# Changing an antibody Fv against a bacterial acyl carrier protein

The target, a bacterial acyl carrier protein: MTRDEIIAGVNEILIEGFEVEPGVLKPEADLREDLELDSLDAVDLVVALEKKFKFRIQEPDARAMKKLGDIYDYIEKRPGGRKEEKSE

The starting Fv, numbered sequentially along each chain: VH: QVQLQQSGTELKKPGASVKISCKATGYTFTFSLFEWIKQRPGHGLEWIGEIYPYFGDTNYNENFKGKATFTANTSSNTVYMQLSSLTSEDSAVYYCARESVFRPFAYWGQGTLVTVSA VL: DIVMTQSQKFMSTSVGDRVSVTCKASQNIYKFLAWYQEKPGQSPKTLIYSATNRDSGVPDRFTGSASGTDFTLTITNVQSEDLAEYFCQQHDGGIYTFGGGTKLEIK

The two are predicted to dock like this:
């Protein structure tokens, strides 16, 4: 999957699931300060990301993500970020 | 904004098959689950199953395995459901729907009436 | 399969009234319950998701609540446009089932 596809999918989650205004969705946006996501939102966001992109997010990795761009980068670097055979 | 446009009314004979299309407009067709729902007059709603176009994964209600088959064409933003070996019990309105966050059926198509009669 | 039971198939009410549509799950489904409204001649639309959250554009007079396996859609100040069939639906565990529906008539 391309970075543009990842951005579109992540942003849809934030807009439709967490009512984030589209205008604040920039890679440099702080998840807590700019997107106003609290710790309960973080749990729900991780679950939504895992479902949409079909992979697991480890708890230390989730805690390390502070900005929206960190989410985009994380998904792009994971196996789900590239099209690959699941039979391996 | 997501809109789902389904193919039109179908009149079929018992034993035939039918293929219903559901075309999505909207940027995020590829990373969305699409659902199929059956509604017979006076009988409420029954979930048939779902397809994830990007991954090609399908999940069928056990009651519809062997009856329904899902496919997708990502270049045309369209999902399909084929119903095989039609009987009068397959006469219904069929909806496609699209999942969104926390909402398994966030967007609904207009419905496709299928009538099976001898 | 998880059975969703809407014991009242028909309900009649008047404009301005308060009505409650009930739905019972055959097992614990946590918050994974949605309510849909199907008006005559229209496709269903989501009213409530996650048992208690109103979907976008849904008036405040629609309220979802839960107690154990008992789920309730409450409509206050009923309006004539609330003439519809109301369905509950569970999505716990990846297999989705619907309640049988409750048709609401407005006198």
């Amino acid at each position: 999957m391309t970075r543009d596809e990842i951005i579109a999918g992540v942003n849809e989650i934030l807009i439709e699931g967490f009512e984030v205004e589209p205008g604040v969705l920039k890679p440099e946006a702080d998840l807590r300060e700019d997107l106003e996501l609290d710790s309960l939102d973080a749990v729900d966001l991780v679950v939504a990301l895992e479902k949409k992109f079909k992979f697991r997010i480890q708890e230390p990795d989730a805690r390390a993500m502070k900005k929206l761009g960190d989410i985009y980068d994380y998904i792009e670097k994971r196996p789900g970020g590239r099209k690959e055979e699941k039979s391996e | 904004q997501v809109q789902l446009q389904q193919s039109g009314t179908e009149l079929k004979k018992p034993g035939a098959s039918v293929k219903i299309s559901c075309k999505a407009t909207g940027y995020t067709f590829t990373f969305s689950l699409f659902e199929w729902i059956k509604q017979r007059p006076g009988h409420g709603l029954e979930w048939i199953g779902e397809i994830y176009p990007y991954f090609g994964d399908t999940n069928y209600n056990e009651n519809f395995k062997g009856k329904a088959t899902f496919t997708a064409n990502t270049s045309s933003n369209t999902v399909y459901m084929q119903l095989s070996s039609l009987t009068s019990e397959d006469s219904a309105v069929y909806y496609c729907a699209r999942e969104s966050v926390f909402r398994p059926f966030a967007y609904w198509g207009q419905g496709t009436l299928v009538t099976v009669s001898a | 399969d998880i059975v969703m039971t809407q014991s009242q198939k028909f309900m009649s009410t008047s404009v301005g009234d308060r009505v409650s549509v009930t739905c019972k799950a055959s097992q614990n489904i946590y918050k994974f319950l949605a309510w849909y409204q199907e008006k005559p001649g229209q496709s269903p639309k989501t009213l409530i998701y996650s048992a208690t959250n109103r979907d976008s554009g849904v008036p405040d007079r629609f309220t979802g609540s839960a107690s154990g396996t008992d789920f309730t859609l409450t409509i206050t100040n009923v309006q004539s446009e609330d003439l519809a069939e109301y369905f509950c639906q569970q999505h716990d565990g990846g297999i989705y089932t619907f309640g049988g529906g409750t048709k609401l008539e407005i006198k």

All structures and effects on binding described here were computed predictions, not measurements.

## Heavy E99D + heavy R103I + light H91F

Heavy Glu99 formed a salt bridge with target Lys51, heavy Arg103 hydrogen-bonded to the backbone of target Glu16, and light His91 had no steady partner. The mutant was predicted to bind far less avidly than the starting design. It could not be placed reliably; the shorter aspartate may have missed the lysine, and isoleucine's side chain cannot hydrogen-bond.

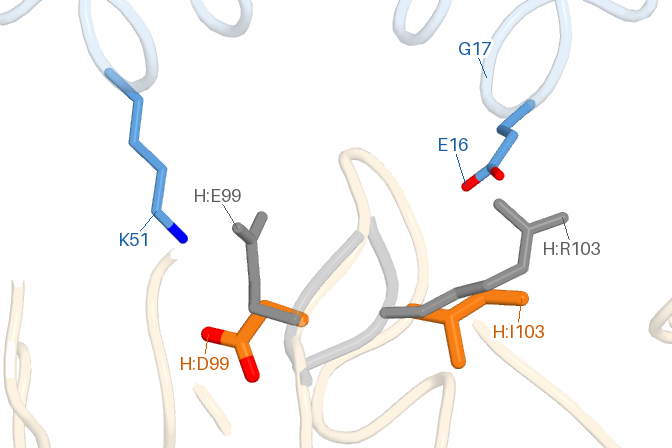
Heavy E99D + R103I on the earlier pose, with old side chains gray, new ones orange, and target Glu16 and Lys51 blue. In every panel, a dashed line is a polar contact in that particular model; some don't hold up in repeat predictions, and the text doesn't count them.

## Heavy S100R + V101I + Y107R

Heavy Ser100 and Tyr107 hydrogen-bonded to target Glu16, while heavy Val101 rested against target Ile13 and Gly17. Here the changes sharply lowered predicted binding. No dependable structure emerged. Although arginine complements glutamate's charge, the added bulk at heavy 100 and 101 may have crowded the helix.

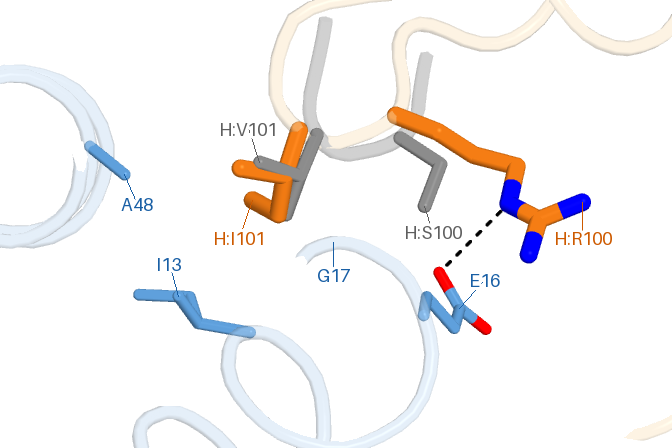
Heavy V101I + S100R beside target Ile13, Glu16 and Gly17.

## Heavy S32D + Y54D + F55V

Heavy Ser32 grazed target Glu12, heavy Tyr54 held target Met1, and heavy Phe55 covered target Phe53 and Lys54. Predicted affinity sank far below the current lead's. The placement was uncertain, but losing two rings and adding acids near target glutamates plausibly hurt.

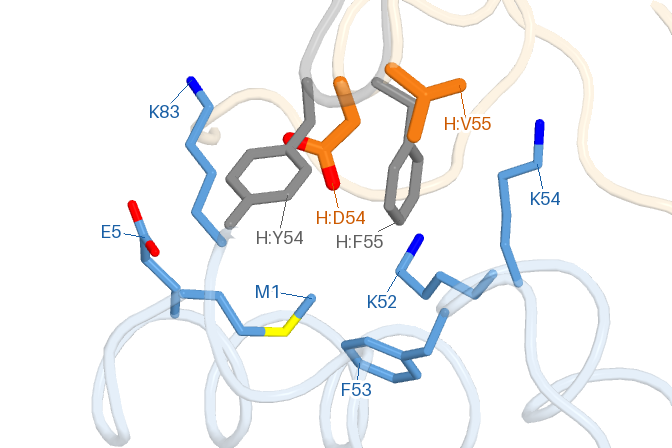
Heavy F55V + Y54D on the earlier pose, near target Met1, Phe53 and Lys54.

## Heavy F31M + D57S + R98K

Heavy Phe31 touched target Met1 and Glu5, and heavy Asp57 paired with target Lys54. Heavy Arg98 bridged to target Glu12 but sat near the positive target Lys52. The mutant was expected to bind more avidly and became the current lead.

Heavy Met31 kept a backbone hydrogen bond to target Lys52 and nestled against target Met1, Lys52 and Phe53, while heavy Tyr54 gained a hydrogen bond to target Glu5. Both salt bridges disappeared. Flexible packing and reduced repulsion may have outweighed that loss, though no change was tested alone.

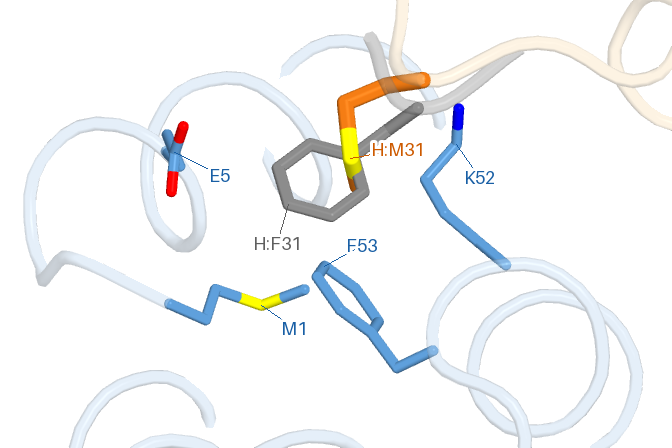
Heavy F31M among target Met1, Glu5, Lys52 and Phe53.

## Heavy Y52K + F102H

Heavy Tyr52 lay against target Lys52 and Lys54, hydrogen-bonding to the former's backbone. Heavy Phe102 contacted target Gly17, Phe18, Asp44 and Ala48. Here modelled binding fell steeply, with no trustworthy arrangement. A lysine among lysines likely caused repulsion, and histidine offered less hydrophobic surface.

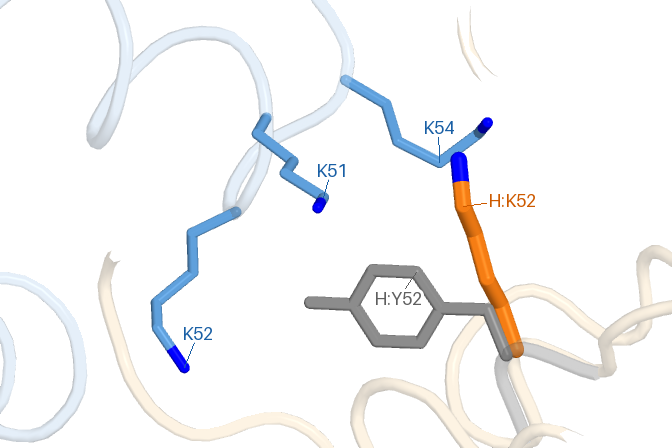
Heavy Y52K on the earlier pose, facing target Lys51, Lys52 and Lys54.

## Heavy M31F + S32H

Heavy Met31 touched target Met1, Lys52 and Phe53; heavy Ser32 had no stable contact. The variant's predicted affinity dropped below the current lead's. The restored phenylalanine traded packing against target Lys52 and Phe53 for target Glu5, which lost its bond to heavy Tyr54. Heavy His32 only brushed target Glu12 and Lys52. This suggested that methionine fitted better, although histidine may have contributed to the drop.

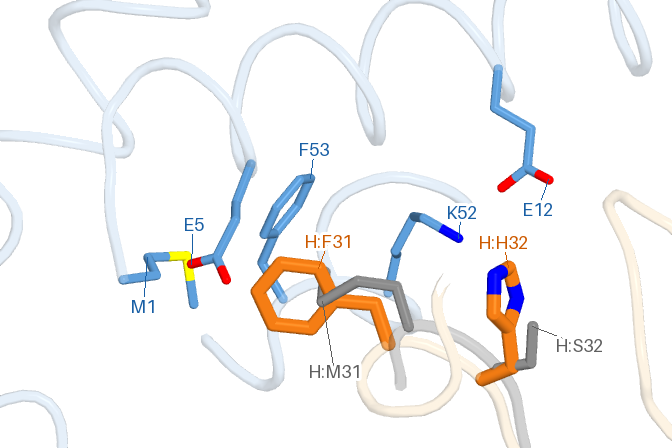
Heavy M31F + S32H near target Met1, Glu5, Glu12 and Lys52.

## Heavy Y52L + F55Y + S100T

Heavy Tyr52 bonded to target Lys52's backbone, heavy Phe55 touched target Met1, Phe53 and Lys54, and heavy Ser100 bonded to target Glu16. The mutant was predicted to bind much less avidly. Its position was unresolved; leucine's lack of a ring and hydroxyl was one possible cause.

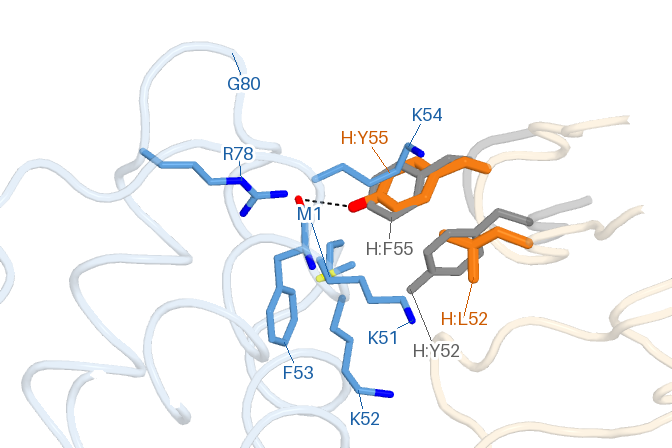
Heavy F55Y + Y52L beside target Lys52, Phe53 and Lys54.

## Heavy Y27S + Y52G + Y54K

Heavy Tyr27 skimmed target Glu12, heavy Tyr52 leaned on target Lys52 and Lys54, and heavy Tyr54 engaged target Met1 and Glu5. Here the changes greatly lowered computed binding. No reliable complex emerged, perhaps because so much aromatic surface was removed.

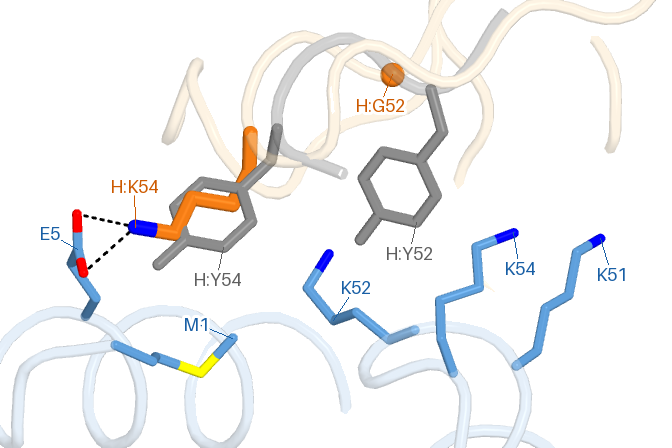
Heavy Y54K + Y52G near target Met1, Glu5, Lys52 and Lys54.

## Heavy M31S + E99D

Heavy Met31 lay against target Met1, Lys52 and Phe53, and heavy Glu99 paired with target Lys51. Expected affinity sank far below the current lead's, and the geometry was uncertain. Both side chains became shorter, possibly sacrificing hydrophobic packing and the reach needed for the salt bridge.

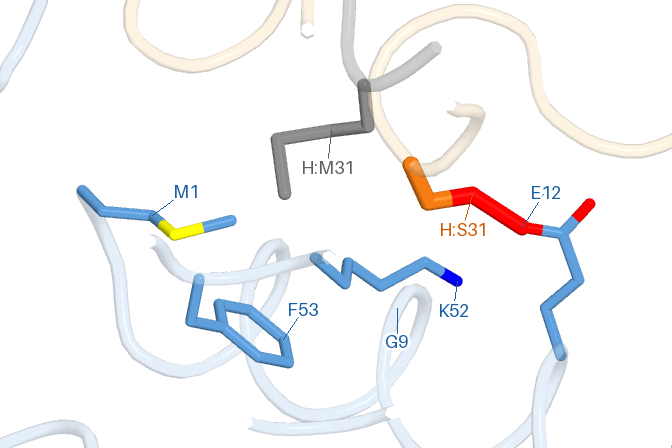
Heavy M31S beside target Met1, Lys52 and Phe53.

## Heavy Y54H + heavy S57R + light Y96S

Heavy Tyr54 touched target Met1 and bonded to target Glu5. Heavy Ser57 and light Tyr96 grazed target Lys54 and Lys51, respectively. The mutant was expected to bind far less avidly and had no convincing placement. Histidine may have fallen short of the glutamate, while arginine brought positive charge toward a lysine.

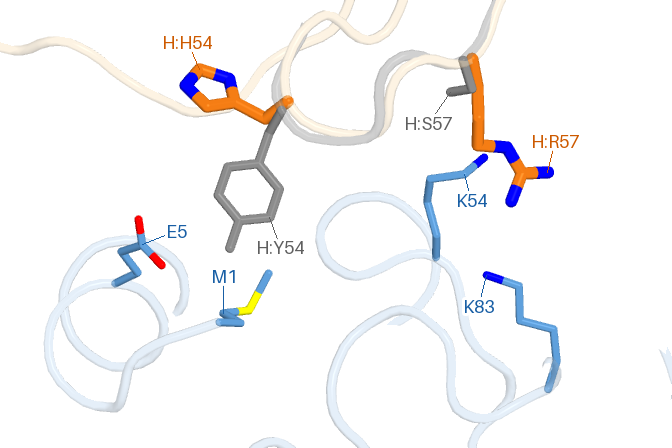
Heavy Y54H + S57R on the earlier pose, near target Met1, Glu5 and Lys54.

## Heavy Y27N + V101T

Heavy Tyr27 only brushed target Glu12, and heavy Val101 sat against target Ile13 and Gly17. Here the changes raised predicted binding, and the variant became the current lead.

Heavy Thr101 kept valine's contacts and added side-chain and backbone hydrogen bonds to target Glu16. Threonine resembles valine in shape but carries a hydroxyl, which probably suited this snug site beside an acid. Heavy Asn27 made no lasting contact, though its contribution could not be separated.

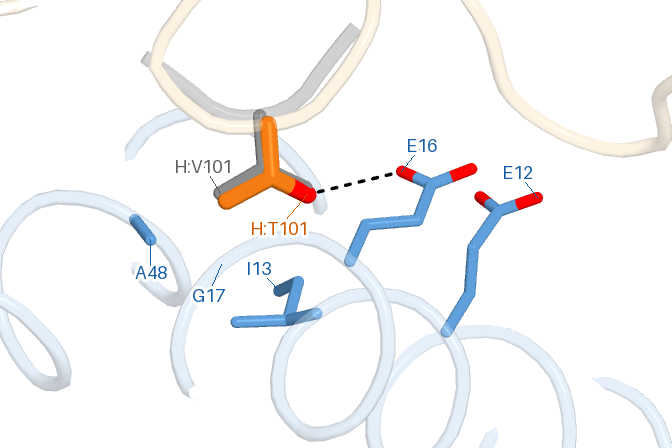
Heavy V101T against target Ile13, Glu16 and Gly17.

## Heavy F55Y + S100D

Heavy Phe55 covered target Phe53 and Lys54, and heavy Ser100 bonded to target Glu16. Predicted affinity fell far below the current lead's. Heavy Tyr55 exchanged packing against target Phe53 for a bond to its backbone. Heavy Asp100 put negative charge beside target Glu16, heavy Thr101 lost its backbone bond and packing there, and heavy Phe102 left target Ala48. Repulsion plausibly disturbed the loop.

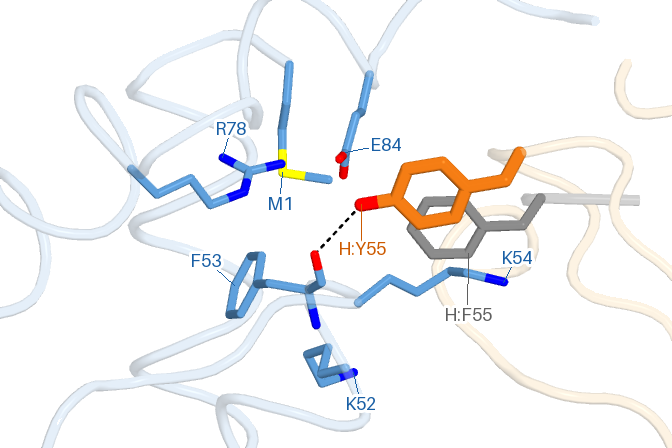
Heavy F55Y beside target Phe53 and Lys54.

## Heavy L33I + heavy S57Y + light K31N

Heavy Leu33 and Ser57 lightly touched target Lys51 and Lys54, respectively, while light Lys31 formed a salt bridge with target Asp44. The mutant was predicted to bind much less avidly. The Fv sat differently, with heavy Ile33 against target Val47 and Lys51, heavy Tyr57 grazing that lysine, and light Asn31 bonded to target Gln58. Losing the salt bridge may have encouraged the shift.

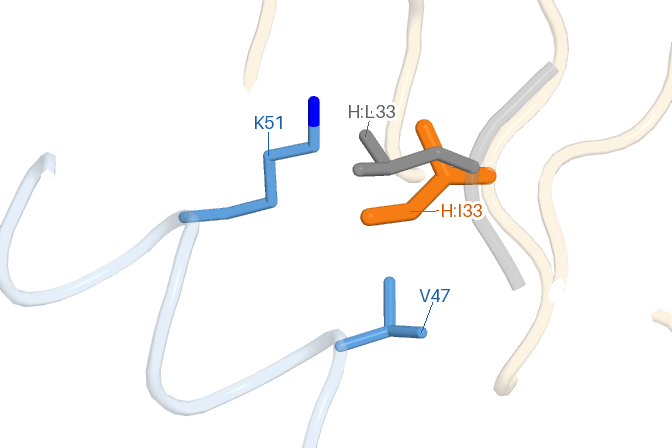
Heavy L33I near target Val47 and Lys51, with the old binder laid onto the new pose.

## Heavy F102E + light Y96W

Heavy Phe102 covered target Gly17, Phe18, Asp44 and Ala48; light Tyr96 skimmed target Lys51. Here computed binding dropped sharply, leaving no credible placement. Glutamate probably suited neither the nonpolar patch nor the nearby aspartate, although the larger tryptophan could also have interfered.

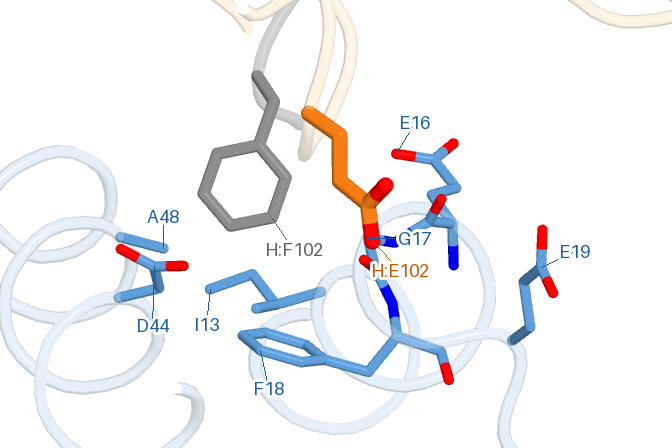
Heavy F102E on the earlier pose, among target Gly17, Phe18, Asp44 and Ala48.

## Heavy Y54A + T101E

Heavy Tyr54 engaged target Met1 and Glu5, and heavy Thr101 bonded to target Glu16. Modelled affinity sank far below the current lead's. The structure was uncertain, but alanine likely gave up packing while glutamate set one acid against another.

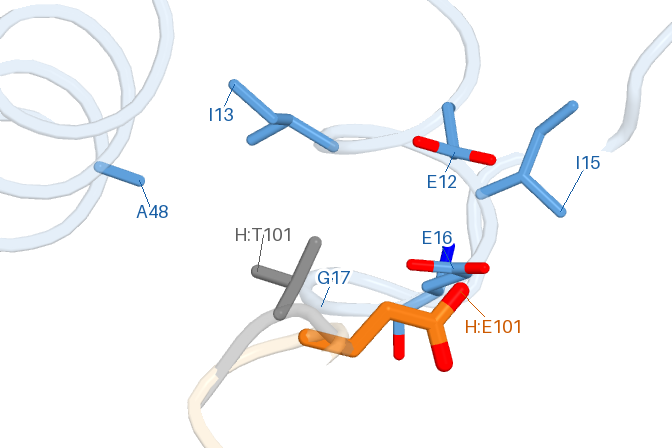
Heavy T101E on the earlier pose, beside target Ile13, Glu16 and Gly17.

## Heavy F55Y + heavy T101R + light K31H

Heavy Phe55 touched target Phe53 and Lys54, heavy Thr101 fitted against target Ile13, Glu16 and Gly17, and light Lys31 paired with target Asp44. The mutant was expected to bind far less avidly and could not be positioned reliably. Arginine may have been too large, and mostly neutral histidine a poor substitute for lysine.

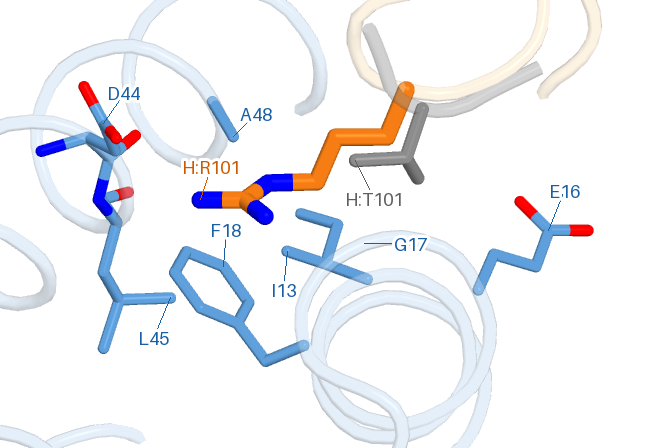
Heavy T101R on the earlier pose, near target Ile13, Glu16 and Gly17.

## Heavy Y52E + S57D

Heavy Tyr52 held target Lys52's backbone and lay against target Lys54, which heavy Ser57 only grazed. Here the changes greatly lowered predicted binding. Heavy Asp57 regained its salt bridge, but heavy Glu52 scarcely reached target Lys54. Hydrogen bonds from heavy Tyr54 to target Glu5 and heavy Thr101 to target Glu16 vanished, though others appeared. Tyrosine's fit apparently mattered more than complementary charge.

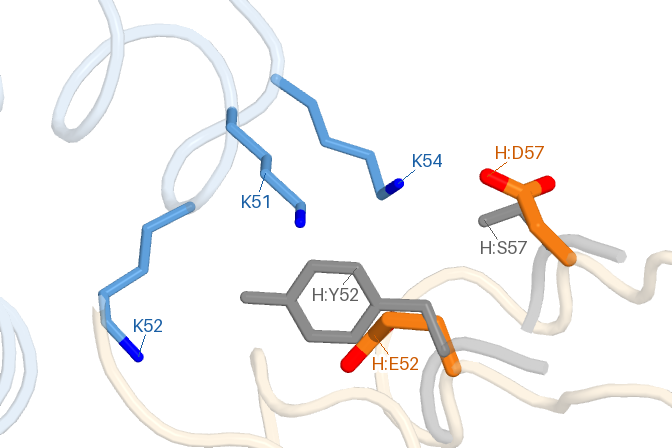
Heavy Y52E + S57D facing target Lys51, Lys52 and Lys54.

## What this target wants from a binder

The best design carried heavy Y27N + F31M + D57S + R98K + V101T. It was predicted to bind far better than the start, with moderate confidence in its interface.

Its sequence: VH: QVQLQQSGTELKKPGASVKISCKATGNTFTMSLFEWIKQRPGHGLEWIGEIYPYFGSTNYNENFKGKATFTANTSSNTVYMQLSSLTSEDSAVYYCAKESTFRPFAYWGQGTLVTVSA VL: DIVMTQSQKFMSTSVGDRVSVTCKASQNIYKFLAWYQEKPGQSPKTLIYSATNRDSGVPDRFTGSASGTDFTLTITNVQSEDLAEYFCQQHDGGIYTFGGGTKLEIK

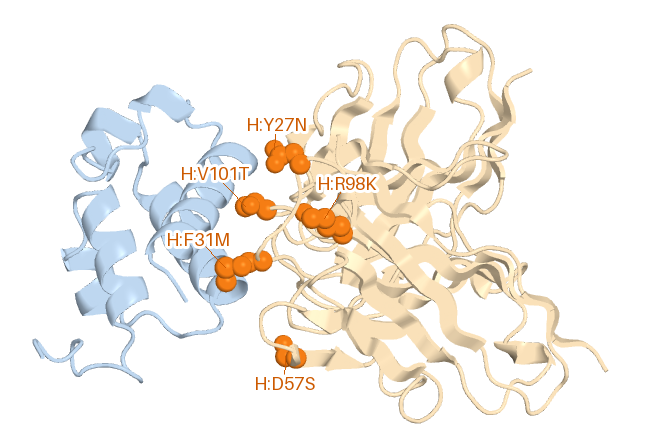
The final complex, with the target pale blue, the binder pale orange and changed side chains as orange spheres.

Around target Met1 and Lys52 to Lys54, the predictions favored flexible methionine at heavy 31, hydrogen-bonding tyrosines at heavy 52 and 54, and phenylalanine at heavy 55. Beside target Glu16 they favored the small hydroxyl side chains of heavy Ser100 and Thr101, followed by hydrophobic heavy Phe102 against target Phe18 and Ala48. Heavy Glu99 and light Lys31 supplied long, charged partners for target Lys51 and Asp44.

The predictions disfavored variants that replaced those aromatic residues, shortened heavy Glu99, or put charge or bulk at heavy 100 and 101. Because every variant combined changes, these preferences for individual positions remained inferences.